Editing a minibinder against Drosophila Cuticular protein 47Eg

The target was Cuticular protein 47Eg from Drosophila melanogaster, possibly a single domain of it. Its site combined strands rich in aromatic and aliphatic residues, a proline-rich loop and a helix near the C-terminus.

Target sequence: NEDANVLRAEQQVNVDGFAYAVELDNSVNVQQKGDLNGEEWVVKGSQSWTSPENVPVSIQYIADANGYQVVSANPPLPTPPPIPEAIQRSLEYIAAHPPSQ

Starting binder, 70 residues in three helices: MSESELSHDEWMEILAAMHALGKRFSPEERPELSRLQARLTIELENNGGEIDLDSPNFRRMMEIIRRALS

Here is the predicted structure of the unmutated complex.
Amino acid sequence: NEDANVLRAEQQVNVDGFAYAVELDNSVNVQQKGDLNGEEWVVKGSQSWTSPENVPVSIQYIADANGYQVVSANPPLPTPPPIPEAIQRSLEYIAAHPPSQ
Amino acid sequence: MSESELSHDEWMEILAAMHALGKRFSPEERPELSRLQARLTIELENNGGEIDLDSPNFRRMMEIIRRALS
Repeated sequence: NEDANVLRAEQQVNVDGFAYAVELDNSVNVQQKGDLNGEEWVVKGSQSWTSPENVPVSIQYIADANGYQVVSANPPLPTPPPIPEAIQRSLEYIAAHPPSQ
Repeated sequence: MSESELSHDEWMEILAAMHALGKRFSPEERPELSRLQARLTIELENNGGEIDLDSPNFRRMMEIIRRALS
């Protein structure tokens, strides 16, 4: 949906933190907040949108010392194979179409 | 089927892979990955539910994922 209108757009970037929020009138809502705790970032985020099949999708995640973890997802995320086909196809495309040479 | 675009189902696979790769991302990569994920969600809906494989944000995300897969 190329003509979505922005309902809310906020960004703040500081030495020890950041916040980002965008809400569009096409159901996109993304929010994230990062805080630097000592030498380690704690990042929390949520995102929601509508799939091409008109199914609402929502994801909440946290990225901290325990790594990147999806806290909730609806619908549930698929179980990835050892190397997902989407990753393999993307890497093959990028290798065949290198950026700026 | 466009070879230069990633389908919504393929995007969901990548999100699931990021969860599975979890601890392999470095502390510096985590906030960047989060920002890329947010930007790509916006691009996704602006591109009819697909990701443009030529997107600089997507290419950067895949670079991070490729490194984590080592």

All structures and binding effects described here were computed, not measured. Each mutant was built on the best design so far, called the baseline, and compared with it.

The first mutant was E10V/D54I/M62Y. Binder Glu10 had touched target Ala86 and formed a salt bridge with Arg89, binder Asp54 had hydrogen-bonded to target Tyr93, and binder Met62 had rested on target Ile87, Ser90, Leu91 and Ile94. With this variant, predicted affinity roughly matched the baseline, which was kept. Val10 and Ile54 only grazed the target helix, while Tyr62 kept most of methionine's partners. A new salt bridge from binder Glu3 to target Arg89 may have offset the losses.

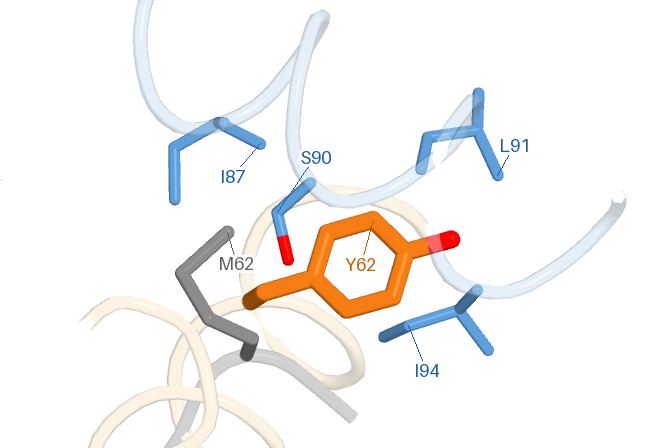
M62Y beside target Ile87, Ser90, Leu91 and Ile94, with the old side chain gray, the new one orange and target residues blue. Each close-up shows one of several predicted models, with close polar atoms joined by dashes; some don't hold up in repeat predictions, and the text doesn't count them.

In G22V/S34L/R35Y, binder Gly22 had shared a backbone hydrogen bond with target Tyr68. On the binder's second helix, Ser34 had hydrogen-bonded to target Gln32 and Tyr61, and Arg35 had brushed target Phe18 and Gln32. Introducing these edits greatly decreased predicted affinity. The mutant could not be placed reliably, so no contacts explained the loss. Valine may have strained the loop, or the larger leucine may have crowded the target strands, but no edit was tested alone.

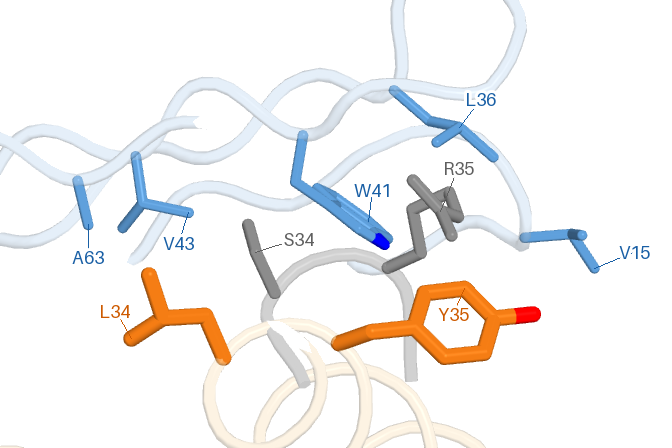
S34L and R35Y, with the old binder laid onto the new pose, near target Trp41, Val43 and Ala63.

K23R/Q37H changed binder Lys23, which had leaned on target Asn66, and binder Gln37, which had hydrogen-bonded to target Gln47 and Tyr68 and touched Tyr61. The pair seemed to diminish modelled affinity. The binding geometry was again uncertain. A rigid histidine might not reach both partners of the glutamine amide, although the loop edit could also have been responsible.

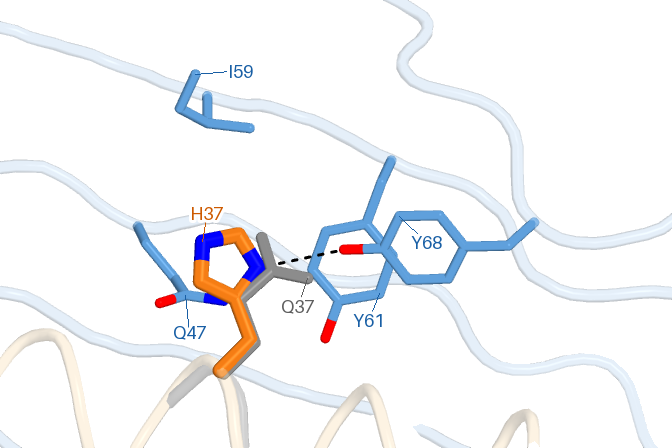
Q37H among target Gln47, Ile59, Tyr61 and Tyr68.

E45V/N46L altered the end of the second helix. Binder Glu45 had lain against target Val28 and Trp49 and bonded to the Thr50 backbone, while binder Asn46 had skimmed target Glu2, Ala4, Leu24 and Asn26. For this variant, predicted affinity increased, and it became the baseline. Val45 sat against target Asn26, Val28 and Trp49, whereas Leu46 made only light contact. Valine probably suited this largely nonpolar patch because it avoided the cost of partly burying a charge, and leucine may have steadied the helix. Their contributions could not be separated.

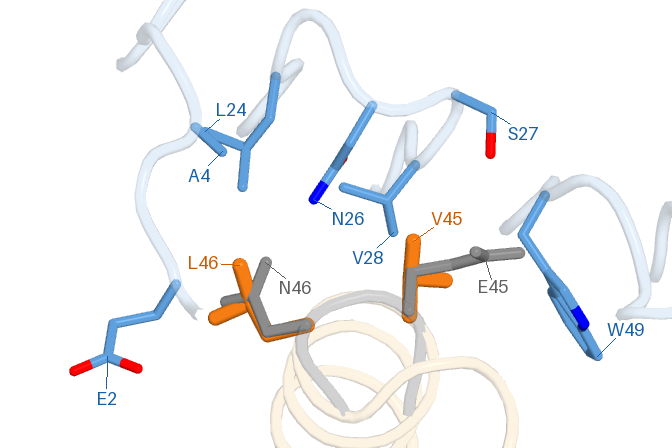
E45V and N46L with target Leu24, Asn26, Val28 and Trp49.

G49W/M62I replaced binder Gly49, a loop residue just within reach of target Pro52, and binder Met62, which had lain along the target helix. Introducing them left predicted affinity about unchanged, and neither was kept. The new tryptophan met target Trp49 and Pro52, while Ile62 held target Ser90, Leu91 and Ile94 but not Ile87. Binder Ser34 also lost side-chain hydrogen bonds, so gains and losses may have cancelled.

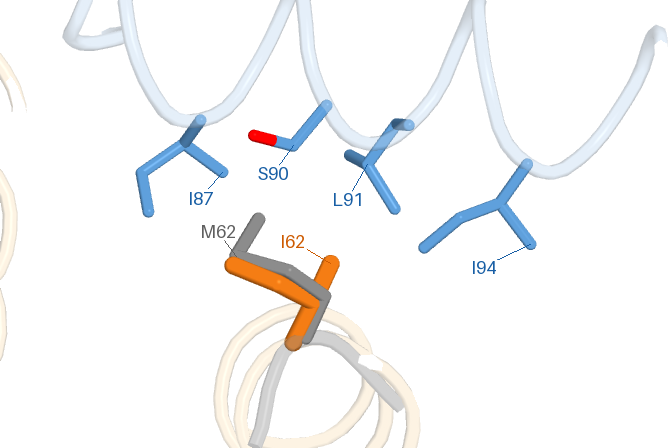
M62I against target Ile87, Ser90, Leu91 and Ile94.

A16M/A20I enlarged two alanines facing the proline-rich loop. Binder Ala16 had nestled against target Pro78 and Pro80, and binder Ala20 had scarcely reached Pro80. The edits seemed to diminish computed affinity. Met16 contacted target Leu77 and Pro80, Ile20 found no lasting partner, and binder Lys23 and Pro31 lost contacts. The added bulk may have nudged the binder away from a close fit against the stiff prolines.

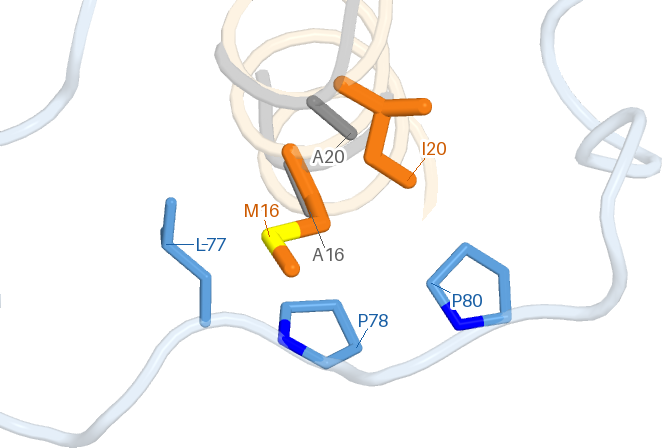
A16M and A20I beside target Leu77, Pro78 and Pro80.

In W11V/R30V, binder Trp11 had only grazed target Trp49, and binder Arg30 had bonded to the backbone of target Asp64 and touched Gly67. With this variant, predicted affinity rose, and both edits entered the baseline. Val11 made no persistent target contact, while Val30 settled against target Val43, Ala63, Asp64 and Gly67. The gain could have come from removing a bulky, little-used tryptophan or from repacking around binder position 30. It came despite the loss of binder Ser34's side-chain hydrogen bonds, suggesting that these were dispensable.

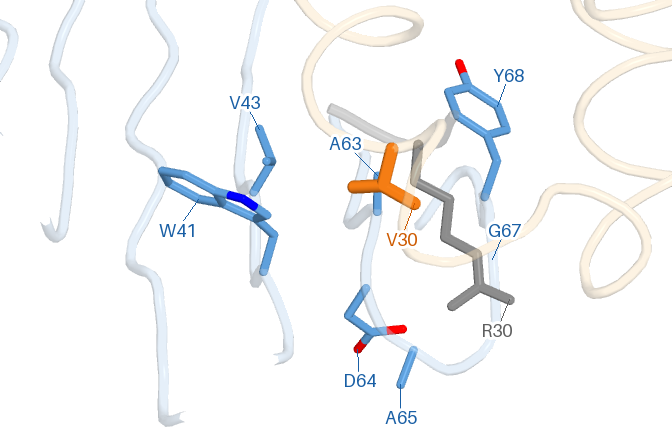
R30V near target Val43, Ala63, Asp64 and Gly67.

A17Y/P31Y replaced binder Ala17, in faint contact with target Pro80, Pro84 and Ile87, and binder Pro31, which had rested on target Trp41. Introducing the tyrosines decreased predicted affinity. Tyr17 pressed on alanine's neighbours and bonded to the target Pro82 backbone, and Tyr31 reached target Phe18, Trp41 and Val43. However, binder Gly22 and Phe25 both lost their hold on target Tyr68. The local gains may have come at the expense of the binder loop's seating.

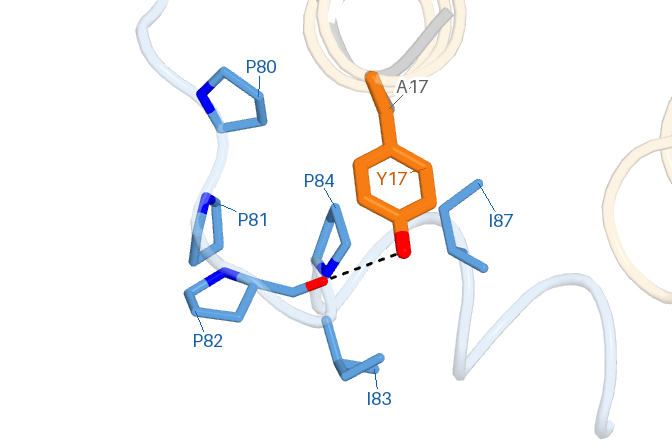
A17Y alongside target Pro80, Pro82, Pro84 and Ile87.

In V30R/V45A/L46N, binder Val30 had covered the patch around target Ala63, binder Val45 had contacted target Asn26, Val28 and Trp49, and binder Leu46 had sat loosely near target Leu24. The combination seemed to diminish modelled affinity. Arg30 formed a salt bridge with target Glu40, and Ala45 and Asn46 hydrogen-bonded to target Asn26. Ala45 fell short of target Trp49, however, and the binder loop again released target Tyr68. The new polar bonds apparently did not repay the lost packing, though no single edit could be blamed.

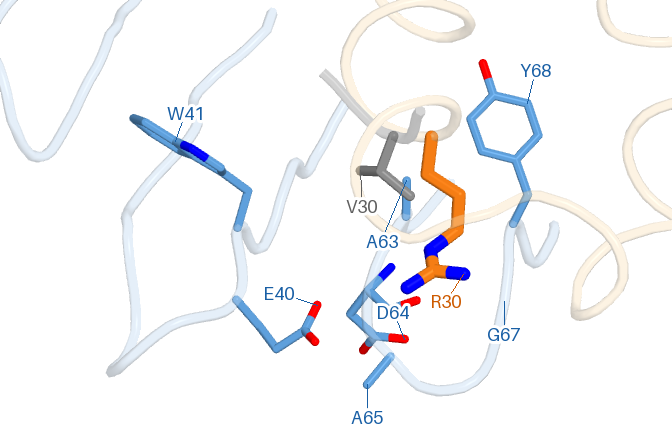
V30R with target Glu40, Asp64, Ala65 and Gly67.

H19P/V30R/L44M changed binder His19, which had touched target Val70 and bonded to its backbone, binder Val30 beside target Ala63, and binder Leu44 on target Trp49. For this variant, predicted affinity fell far below the baseline. The binder shifted, leaving Pro19 on target Gln69 and Arg30 on target Ala65 and Asn66, while Met44 stayed on Trp49. Binder Met18, Gly22 and Phe25 all let go of target Tyr68. Proline was a plausible cause, since it disrupts helices and cannot donate a hydrogen bond, but its effect was not isolated.

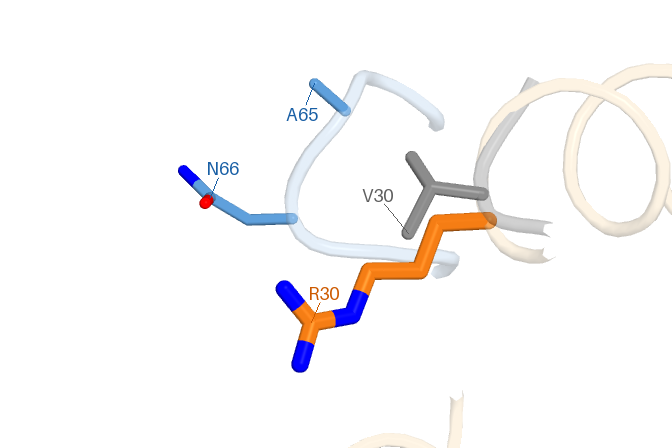
V30R, with the old binder laid onto the new pose, beside target Ala65 and Asn66.

H19N/S34A/L53M replaced binder His19 at target Val70, binder Ser34 at target Gln32 and Val43, and binder Leu53 against target Ser90 and Tyr93. Introducing these edits slightly increased predicted affinity, and all were carried forward. Asn19 preserved the bond to the Val70 backbone, and Ala34 kept both the backbone bond to Gln32 and the Val43 contact. Met53 only brushed target Arg89 and Ser90. The contacts did not explain the small gain, though alanine's preference for helices may have helped.

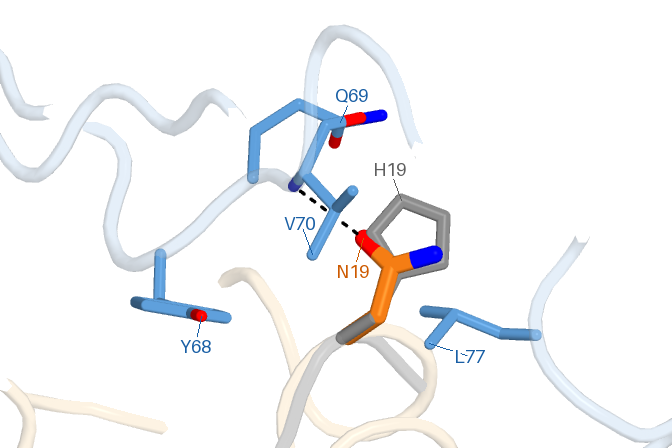
H19N next to target Tyr68, Gln69, Val70 and Leu77.

N19S shortened binder Asn19, which had touched target Val70 and hydrogen-bonded to its backbone. This edit seemed to diminish computed affinity. Ser19 retained both interactions, so the local contacts offered no explanation. Elsewhere some contacts formed, while binder Met12 lost target Pro78 and binder Pro27 lost target Ala65. Perhaps the shorter side chain could keep its bond only through a less favorable seating of the helix.

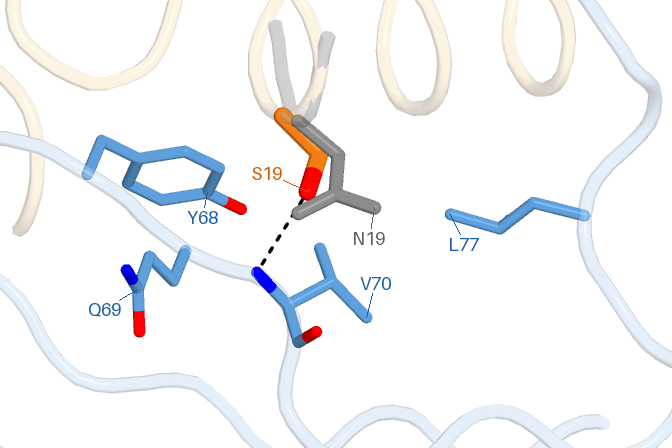
N19S next to target Tyr68, Gln69, Val70 and Leu77.

V30R was tried alone, at a position where the binder's valine had contacted target Ala63, Asp64 and Gly67. With this variant, predicted affinity increased slightly, and it became the baseline. Arg30 hydrogen-bonded to the backbones of target Asp64 and Ala65 and stayed against Gly67, while binder Leu15 and Ala16 gained contact with target Leu77. Arginine probably suited the loop's exposed carbonyls. This suggested that the earlier W11V/R30V gain owed more to W11V, and that the losses involving V30R arose from its companion edits, although the surrounding sequence had since changed.

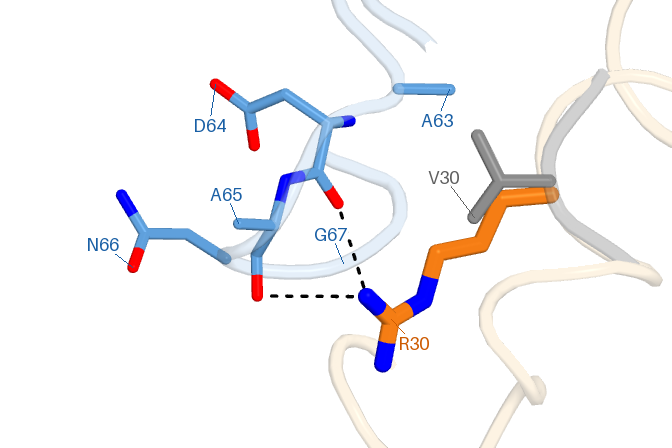
V30R along target Ala63, Asp64, Ala65, Asn66 and Gly67.

In M18L/R59L/L69T, binder Met18 had rested on target Tyr68, binder Arg59 had touched target Ile94 and Pro99 and bonded to the His97 backbone, and binder Leu69 had grazed target Ile87. Introducing these edits decreased predicted affinity. Leu18 still met Tyr68, but Leu59 kept only Ile94, and Thr69 had no stable partner. Losing arginine's reach and hydrogen bond may have mattered, as may the first helix's lost contacts with target Ile59 and Leu77.

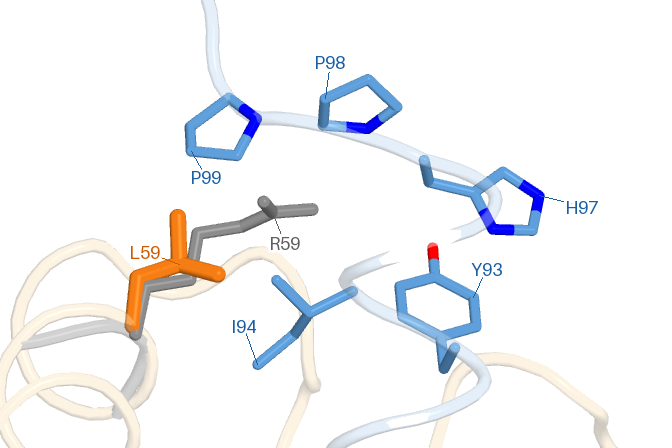
R59L near target Ile94, His97 and Pro99.

The best design overall was the baseline reached with V30R alone. It differed from the start by W11V/H19N/S34A/E45V/N46L/L53M and was predicted to bind far better, with a confidently modelled interface.

Final binder: MSESELSHDEVMEILAAMNALGKRFSPEERPELARLQARLTIELVLNGGEIDMDSPNFRRMMEIIRRALS

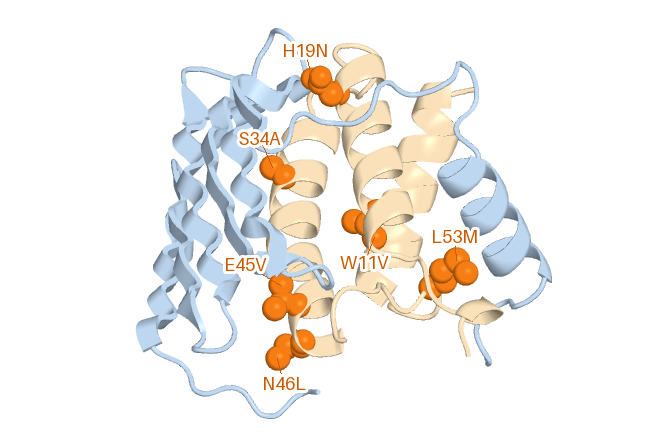
The final complex, with the target pale blue, the binder pale orange and side chains that differ from the start as orange spheres.

Taken together, the predictions favored a binder whose second helix lay closely across the target strands. They favored a small residue at binder position 34, glutamine at 37 to bridge target Gln47 and Tyr68, and the nonpolar pair Val45 and Leu46 near target Leu24, Val28 and Trp49. At binder position 30, arginine bonding to the target backbone had a slight edge over valine. On the binder's first helix, they favored valine over tryptophan at 11, alanines at 16 and 17 facing the target prolines, and a hydrogen-bond donor longer than serine at 19. Binder Gly22 and Phe25 held target Tyr68, while binder Arg59 and Met62 lay along the target's C-terminal region, with other large hydrophobic residues apparently tolerated at 62.

The predictions disfavored mutants that put proline or serine at binder position 19, added bulk at 16, 17, 20, 22, 31 or 34, shrank 45 to alanine, or replaced Gln37 or Arg59. Only N19S and V30R were tested singly, so the other preferences remained inferences from grouped edits. Mutants that gained new contacts while loosening the binder loop from target Tyr68 were consistently predicted to bind less well.